The target is the SWIM-type domain-containing protein.

Target sequence: MDGTLPAVAEELLKEIRKAFRETSHVPDDLLLGLKFVFGPSAVPALDLVDQRSVTRVVSPSGRTAYQVLGSSGKLYTCYSSCHFCTCPAFGFTVLQKSESLLCKHILAVYLSQAMEACQELTVSEEQLTSILLAEEEDEG

Starting binder sequence: QEAAMEAEIEALLREDAPFFERHPEQAPVGDRMAREWRSYPVAGVLRIFRRFRREVLRIEARDARARQ

Predicted complex (target, then binder):
């Protein structure tokens, strides 16, 4: 049942957003909170934010997806509104186990939103549909 | 004083433990807090654990009202 994060995680992200809006900096205490709440995903997600790896892709109807450029150069598609990501960690830990620590890509989306670090891209409805359908493109 | 802060940290962990037992989706948070806090400066740990305690109390108050 969770198009939402656990309440502790949501409050932490709100506090990070507030701190960043006020000072353009996230205090070490709140970063420490990320490590407790999200575990090993926290540091890699922050790296993705620092590299401006998250792009918000929007269609004219308002449909939205997020694309995250991973450190390997691979592009992952995420839907923050339903906590979905195309990476293998999401499929195993979130969908199958329901033990829902976010994968680093979804966490990077939330952190980029909180820290106003998303890149923006407007596409056609057809282009967005193509992006959504391409999640298992065979690169082999 | 550092010893007093550590005692408060351990008290917060004990007070929050029943919440994590009732909310398995958040249990990994409690486990990491209990297992790893000594690896970090105690003043920062205390501040974030106090914040988590406030959130737990808020959730429990909300849940109590919903049962009425």
């Amino acid at each position: 049942m969770d198009g939402t994060l656990p309440a502790v995680a949501e409050e932490l992200l709100k506090e990070i957003r507030k701190a960043f809006r006020e000072t353009s900096h996230v205090p070490d205490d709140l970063l420490l909170g990320l490590k407790f709440v999200f575990g090993p995903s926290a540091v890699p997600a922050l790296d993705l934010v620092d590299q401006r790896s998250v792009t918000r892709v929007v269609s004219p109807s308002g449909r939205t997806a997020y694309q995250v450029l991973g450190s390997s150069g691979k592009l992952y598609t995420c839907y923050s509104s339903c906590h979905f990501c195309t990476c293998p960690a999401f499929g195993f830990t979130v969908l199958q186990k329901s033990e829902s620590l976010l994968c680093k890509h979804i966490l990077a989306v939330y952190l980029s939103q909180a820290m106003e670090a998303c890149q923006e891209l407007t596409v056609s409805e057809e282009q967005l549909t193509s992006i959504l359908l391409a999640e298992e493109e065979d690169e082999g | 004083q550092e010893a007093a802060m550590e005692a408060e940290i351990e008290a917060l962990l004990r007070e929050d433990a029943p919440f994590f037992e009732r909310h398995p989706e958040q249990a990994p948070v409690g486990d990491r807090m209990a297992r790893e806090w000594r690896s970090y400066p105690v003043a920062g740990v205390l501040r974030i654990f106090r914040r988590f305690r406030r959130e737990v109390l808020r959730i429990e108050a909300r849940d109590a009202r919903a049962r009425q």

Every structure and binding outcome described here is a model's prediction, not a measurement.

## Round 1: positions 32 and 59

What happens if the binder changes R to E at position 32 and I to M at position 59? R32 hydrogen-bonds to the backbone of the target's F36 and V37, and I59 rests on the target's A7.

Predicted binding is far weaker, and the starting design remains the running best. The variant has no reliable pose, but a likely problem is that glutamate cannot donate hydrogen bonds as arginine does.

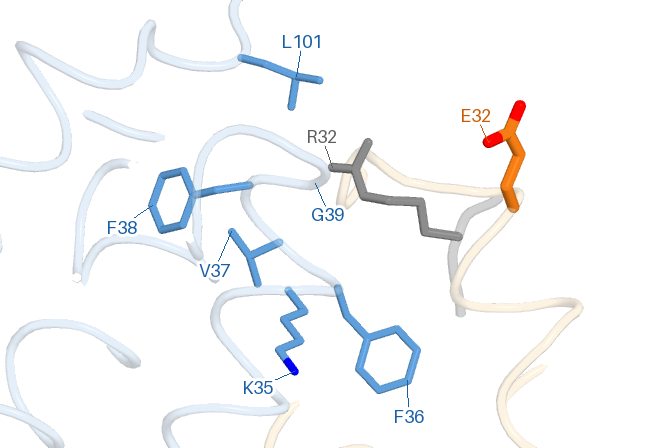
R to E at position 32, overlaid on the earlier pose near target F36, V37 and G39, with the old side chain gray, the new one orange and target residues blue. These views use one predicted model apiece and draw its polar contacts as dashes; a bond that most other predictions lack is treated as absent in the text.

## Round 2: positions 40 and 49

The binder's loop residue Y40 lies against target L32, K35 and F36, and its F49 also meets F36. How do Y to M at position 40 and F to V at position 49 fare?

They leave predicted binding much weaker, with no dependable placement. Removing both rings probably strips away packing around target F36.

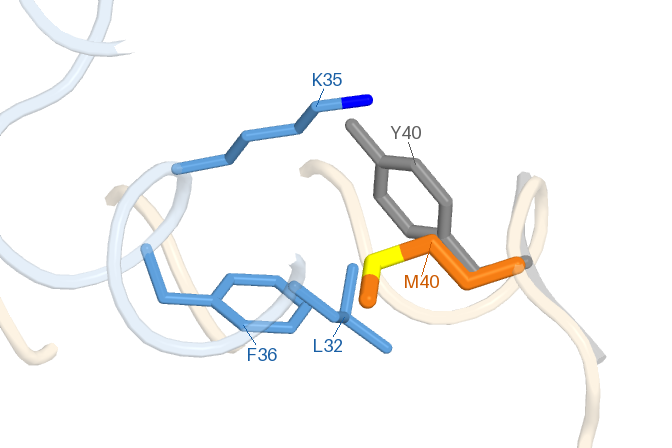
Y to M at position 40, overlaid on the earlier pose beside target L32, K35 and F36.

## Round 3: positions 48 and 52

What about I to L at position 48 and F to W at position 52? In the binder's third helix, I48 touches target G33 and F36, while F52 touches target V8 and V37.

Predicted binding weakens sharply, and the pose is uncertain. Both positions stay hydrophobic, so the trouble may be shape or bulk.

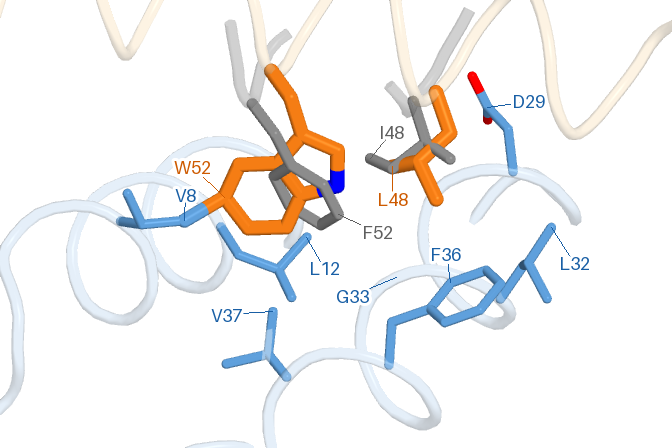
I to L at position 48 and F to W at position 52, with target V8, G33, F36 and V37.

## Round 4: positions 29 and 48

Binder V29 sits against target V37, and binder I48 against target G33 and F36. What follows from V to I at position 29 with I to T at position 48?

Predicted binding is stronger, and this becomes the running best. I29 still meets target V37, while T48 hydrogen-bonds to the backbone of target D29. Binder Q26 gains a hydrogen bond to target V8's backbone, though R32 loses its bond to target V37 and R47 its salt bridge to target D29. Threonine's hydroxyl plausibly suits this stretch of backbone, but either substitution could be responsible.

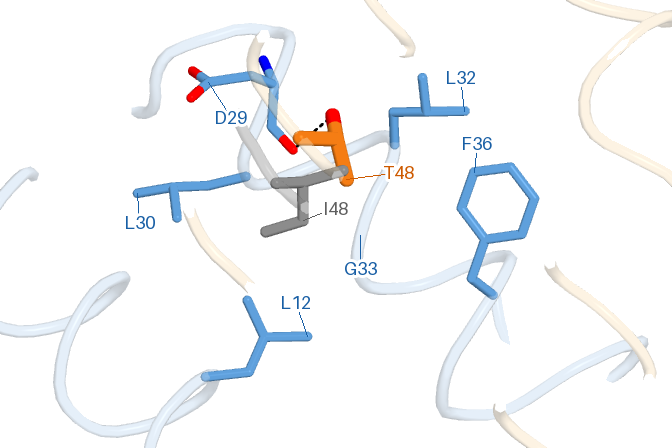
I to T at position 48, with target D29, L32, G33 and F36.

## Round 5: positions 52 and 62

Binder F52 now covers target V8, G33, F36 and V37, and R62 forms a salt bridge with target E11. Where do F to A at position 52 and R to F at position 62 lead?

To far weaker predicted binding, without a trustworthy pose. Alanine probably leaves a hydrophobic gap, and phenylalanine has no charge to offer the target's glutamate.

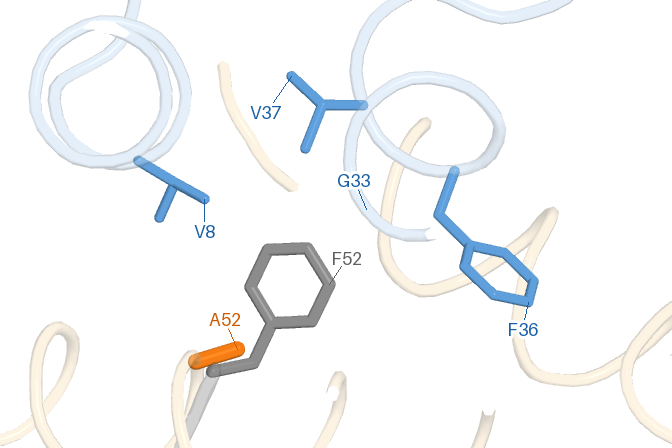
F to A at position 52, overlaid on the earlier pose among target V8, G33, F36 and V37.

## Round 6: positions 26 and 51

What would you expect from Q to M at position 26 and R to K at position 51? Q26 touches target P6 and V8 and hydrogen-bonds to the latter's backbone. R51 rests on target L30 and forms salt bridges with target E15 and D29.

Predicted binding is weaker. M26 keeps only target P6, and K51 only target D29. Methionine's side chain cannot supply that hydrogen bond and lysine spans less than arginine, which may account for the decline.

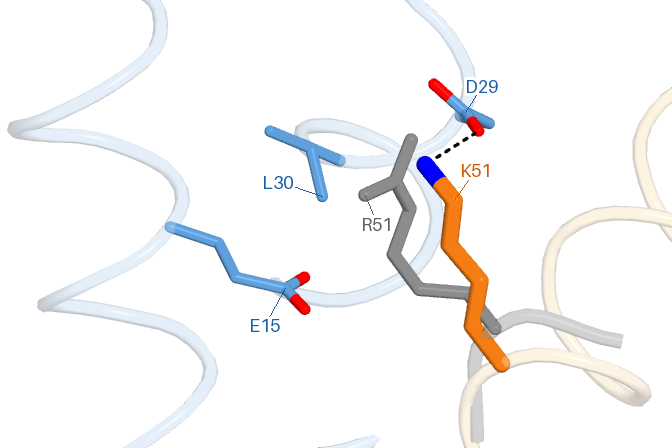
R to K at position 51, with target E15, D29 and L30.

## Round 7: positions 27 and 33

In the binder's second helix, A27 has no consistent target contact, while M33 leans on target F36. Do A to R at position 27 and M to F at position 33 help or hurt?

They make predicted binding much weaker, and the binder cannot be placed reliably. A rigid ring may fit less well than flexible methionine, though the added arginine could also matter.

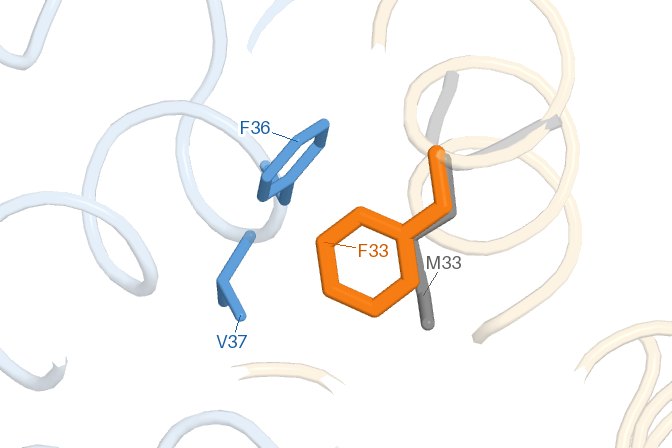
M to F at position 33, overlaid on the earlier pose beside target F36 and V37.

## Round 8: positions 49 and 52

How does the binder respond to F to W at position 49 and F to I at position 52? Both phenylalanines touch target F36, and F52 also reaches target V8, G33 and V37.

Predicted binding falls steeply, and no convincing pose emerges. This patch seems to ask for particular shapes as well as hydrophobicity.

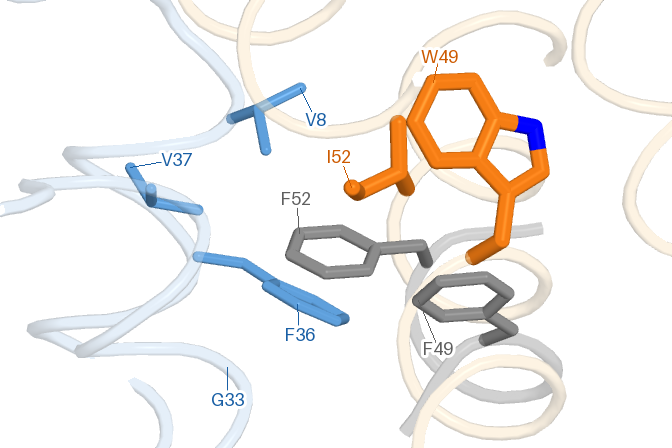
F to W at position 49 and F to I at position 52, with target V8, G33, F36 and V37.

## Round 9: positions 47 and 55

Binder R47 only grazes target D29, and binder E55 touches target E11 near the similarly charged target E15. What comes of R to K at position 47 and E to D at position 55?

The pair gives stronger predicted binding and is carried into the running best. K47 settles against target D29, while Q26 gains contact with target A7 and I29 with target V8. Shorter side chains may let the helices seat better. D55 remains near target E11 and E15, however, so the contacts do not show that repulsion is relieved.

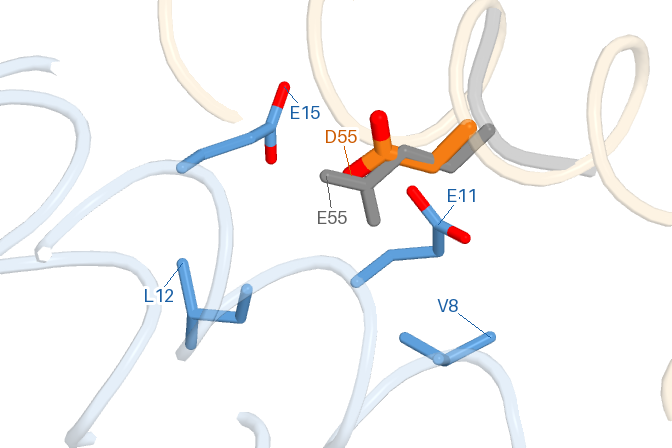
E to D at position 55, with target E11 and E15.

## Round 10: positions 51 and 59

What if R to K at position 51 comes with I to H at position 59? R51 bridges target E15 and D29, and I59 lies across target A7, V8 and E11.

Predicted binding is far weaker. K51 holds target E15 but loses D29, which pairs with binder K47 instead. H59 touches only target A7, and binder F19 and Q26 lose their packing on target V8. Lysine again seems unable to span both acids, and polar histidine may suit this surface poorly.

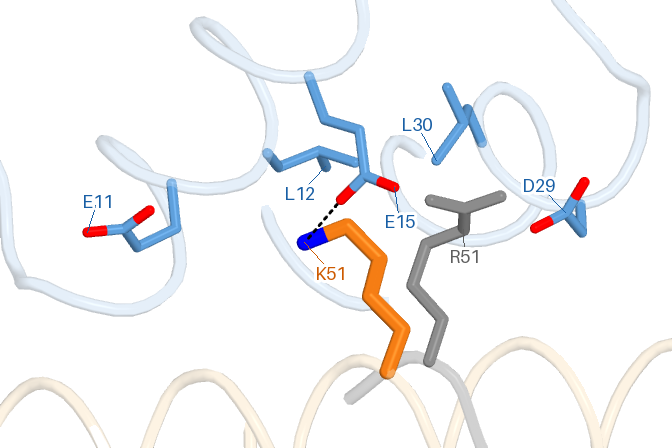
R to K at position 51, with target L12, E15, D29 and L30.

## Round 11: positions 47 and 52

Binder K47 rests on target D29, and F52 on target V8, G33, F36 and V37. What do K to T at position 47 and F to Y at position 52 do?

They weaken predicted binding greatly. T47 still meets target D29, but Y52 keeps only target V8. The cost of burying a hydroxyl is a plausible cause, although that substitution is not tested alone.

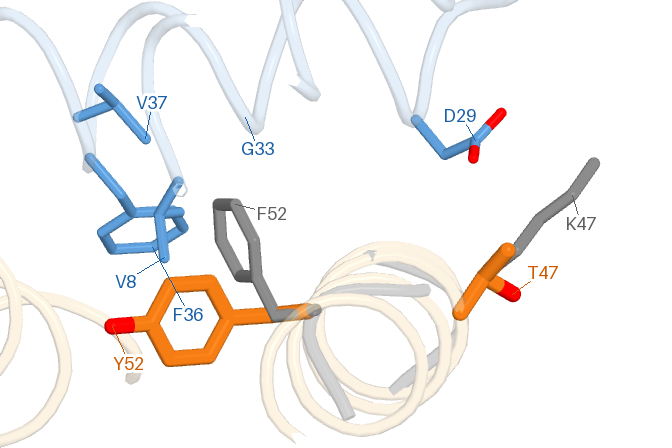
K to T at position 47 and F to Y at position 52, with target V8, D29, F36 and V37.

## Round 12: positions 48 and 49

How about T to R at position 48 and F to L at position 49? T48 bonds to the backbone of target D29 and touches target L32, while F49 meets target F36.

The result is much weaker predicted binding. R48 gains a salt bridge to target E15 and broad packing, but L49 has no steady partner and binder W37 loses target F36. The new contacts apparently fail to repay the lost aromatic packing and backbone bond.

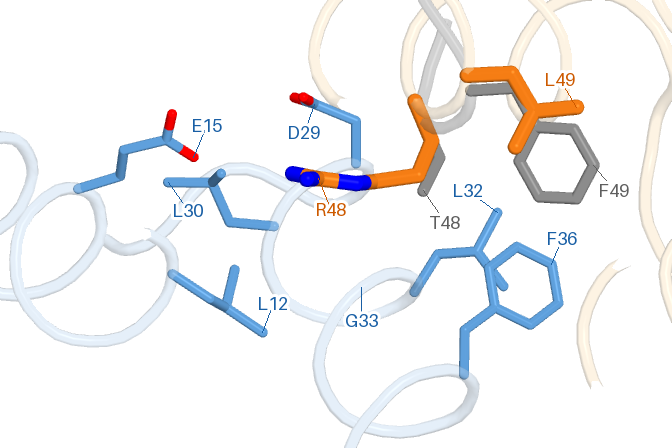
T to R at position 48 and F to L at position 49, with target E15, D29, L32 and F36.

## Round 13: positions 19 and 45

F19, in the binder's first helix, touches target V8, and binder V45 just brushes target L32. What is the effect of F to L at position 19 and V to A at position 45?

Predicted binding drops a long way, leaving the pose in doubt. The smaller side chains may loosen the interface or the binder's own fold.

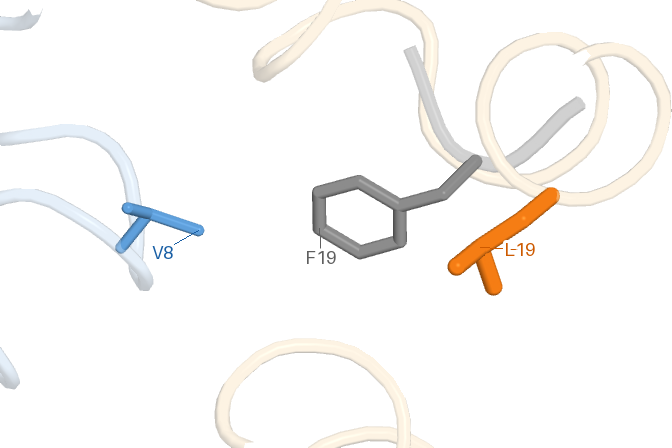
F to L at position 19, with target V8.

## Round 14: positions 26 and 49

Where do Q to M at position 26 and F to P at position 49 take the design? Q26 lies along target P6, A7 and V8, bonding to V8's backbone, and F49 contacts target F36.

Predicted binding is far weaker, with no settled pose. Proline probably disturbs the third helix as well as removing a ring, and methionine lacks glutamine's hydrogen-bonding amide.

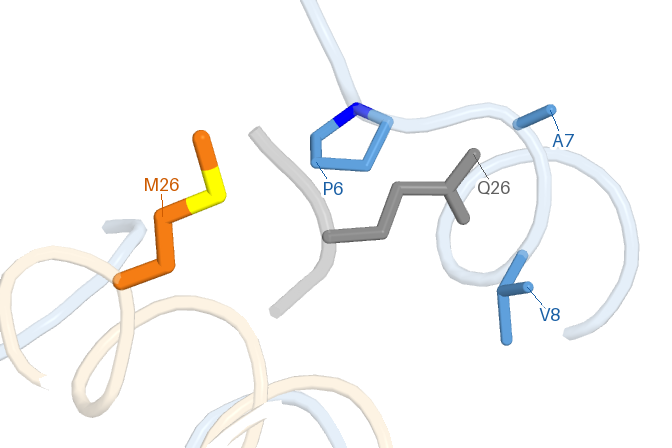
Q to M at position 26, overlaid on the earlier pose beside target P6, A7 and V8.

## Round 15: positions 20 and 55

Binder F20 scarcely reaches target V8, and binder D55 sits near the target's acidic E11 and E15. What would you guess for F to Y at position 20 and D to I at position 55?

Predicted binding is about the same, so the running best stands. Y20 remains marginal, while I55 lies against target V8, E11 and E15. Removing a like charge might be expected to help, and the contacts do not explain why the pair brings no gain.

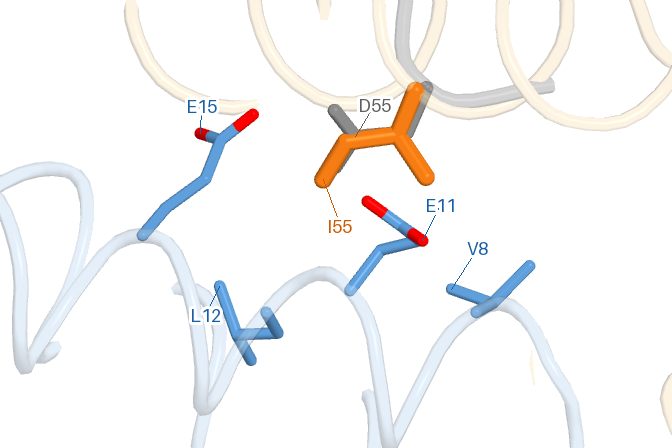
D to I at position 55, with target V8, E11 and E15.

## Round 16: positions 25 and 37

What happens with E to Y at position 25 and W to F at position 37? E25 makes only glancing contact with target P6, and W37 presses on target F36.

Much weaker predicted binding follows, and the placement is unreliable. The smaller ring may support target F36 less well, or the tyrosine may crowd the edge of the interface.

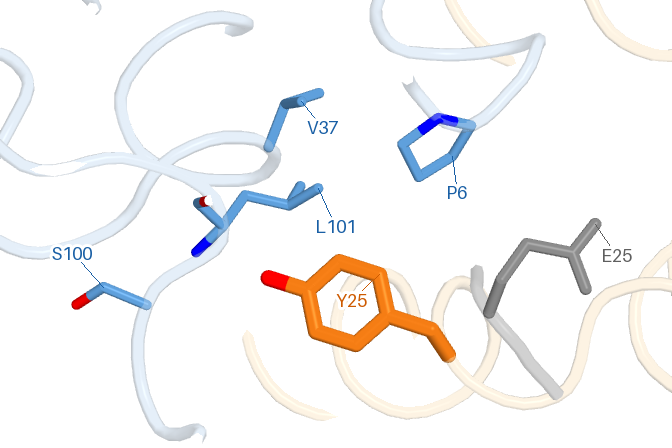
E to Y at position 25, overlaid on the earlier pose near target P6, V37 and L101.

## Round 17: positions 49 and 58

Binder F49 meets target F36, and R58 forms a salt bridge with target E11. How do F to I at position 49 and R to I at position 58 turn out?

Predicted binding is far weaker. I49 hardly reaches target F36, I58 has no lasting contact, and binder F52 loses target G33 and F36. Both the missing ring and the missing charge may contribute.

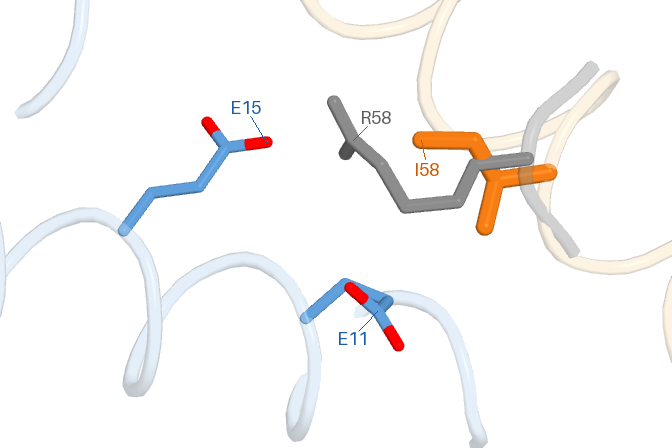
R to I at position 58, with target E11 and E15.

## Round 18: positions 33 and 62

And what of M to F at position 33 with R to H at position 62? M33 touches target F36, while R62 pairs with target E11 near the positive target K14.

Predicted binding weakens by a wide margin. F33 reaches target F36 and V37, but the pose shifts, binder F52 loses target F36, and H62 holds no steady contact. The added ring may push the binder out of position, with the lost salt bridge a further possible cost.

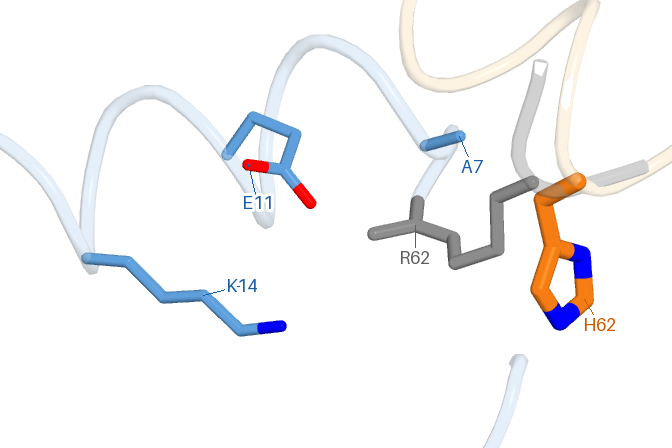
R to H at position 62, with target A7, E11 and K14.

## Round 19: positions 33 and 47

Binder M33 lies on target F36, and K47 on target D29. What results from M to I at position 33 and K to R at position 47?

Predicted binding is much weaker, with no credible pose. Earlier running bests carry arginine at 47, so suspicion falls more on the branched isoleucine, though this pairing cannot prove it.

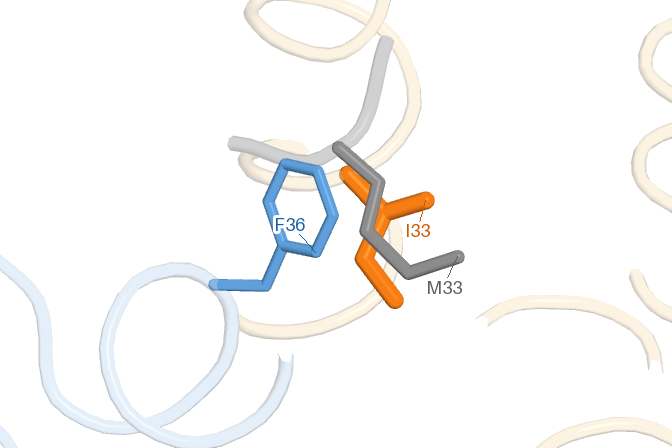
M to I at position 33, with target F36.

## What the predictions favor

The overall best is the design from round 9, with far stronger predicted binding than the start. It carries V to I at position 29, R to K at position 47, I to T at position 48 and E to D at position 55.

Final binder sequence: QEAAMEAEIEALLREDAPFFERHPEQAPIGDRMAREWRSYPVAGVLKTFRRFRRDVLRIEARDARARQ

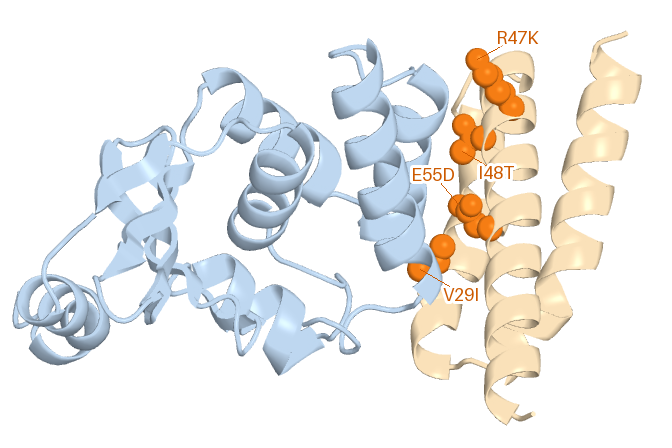
The final complex, with the target pale blue, the binder pale orange and side chains that differ from the start as orange spheres.

Because substitutions come in pairs, preferences at single positions are inferences. The predictions favor a closely fitted hydrophobic center: binder M33, W37, Y40 and F49 around target F36, binder F19 and I29 on target V8, and binder F52 spanning both. Phenylalanine looks best at 49 and 52, and flexible methionine at 33.

Around that center, they favor hydrogen-bond donors to the target's backbone, supplied by Q26, R32 and T48. Arginines at 51, 58 and 62 suit the target's acidic E11, E15 and D29, with lysine at 47 beside target D29 and isoleucine at 59 over target A7 and V8. Positions 20 and 55 appear more tolerant.

They disfavor resizing the central rings or adding a hydroxyl at 52, placing a ring or branch at 33, shortening 51 to lysine, removing the charges that face target E11, and putting proline in the third helix. Extra contacts at one position seem to be worth little when the packing around target F36 suffers.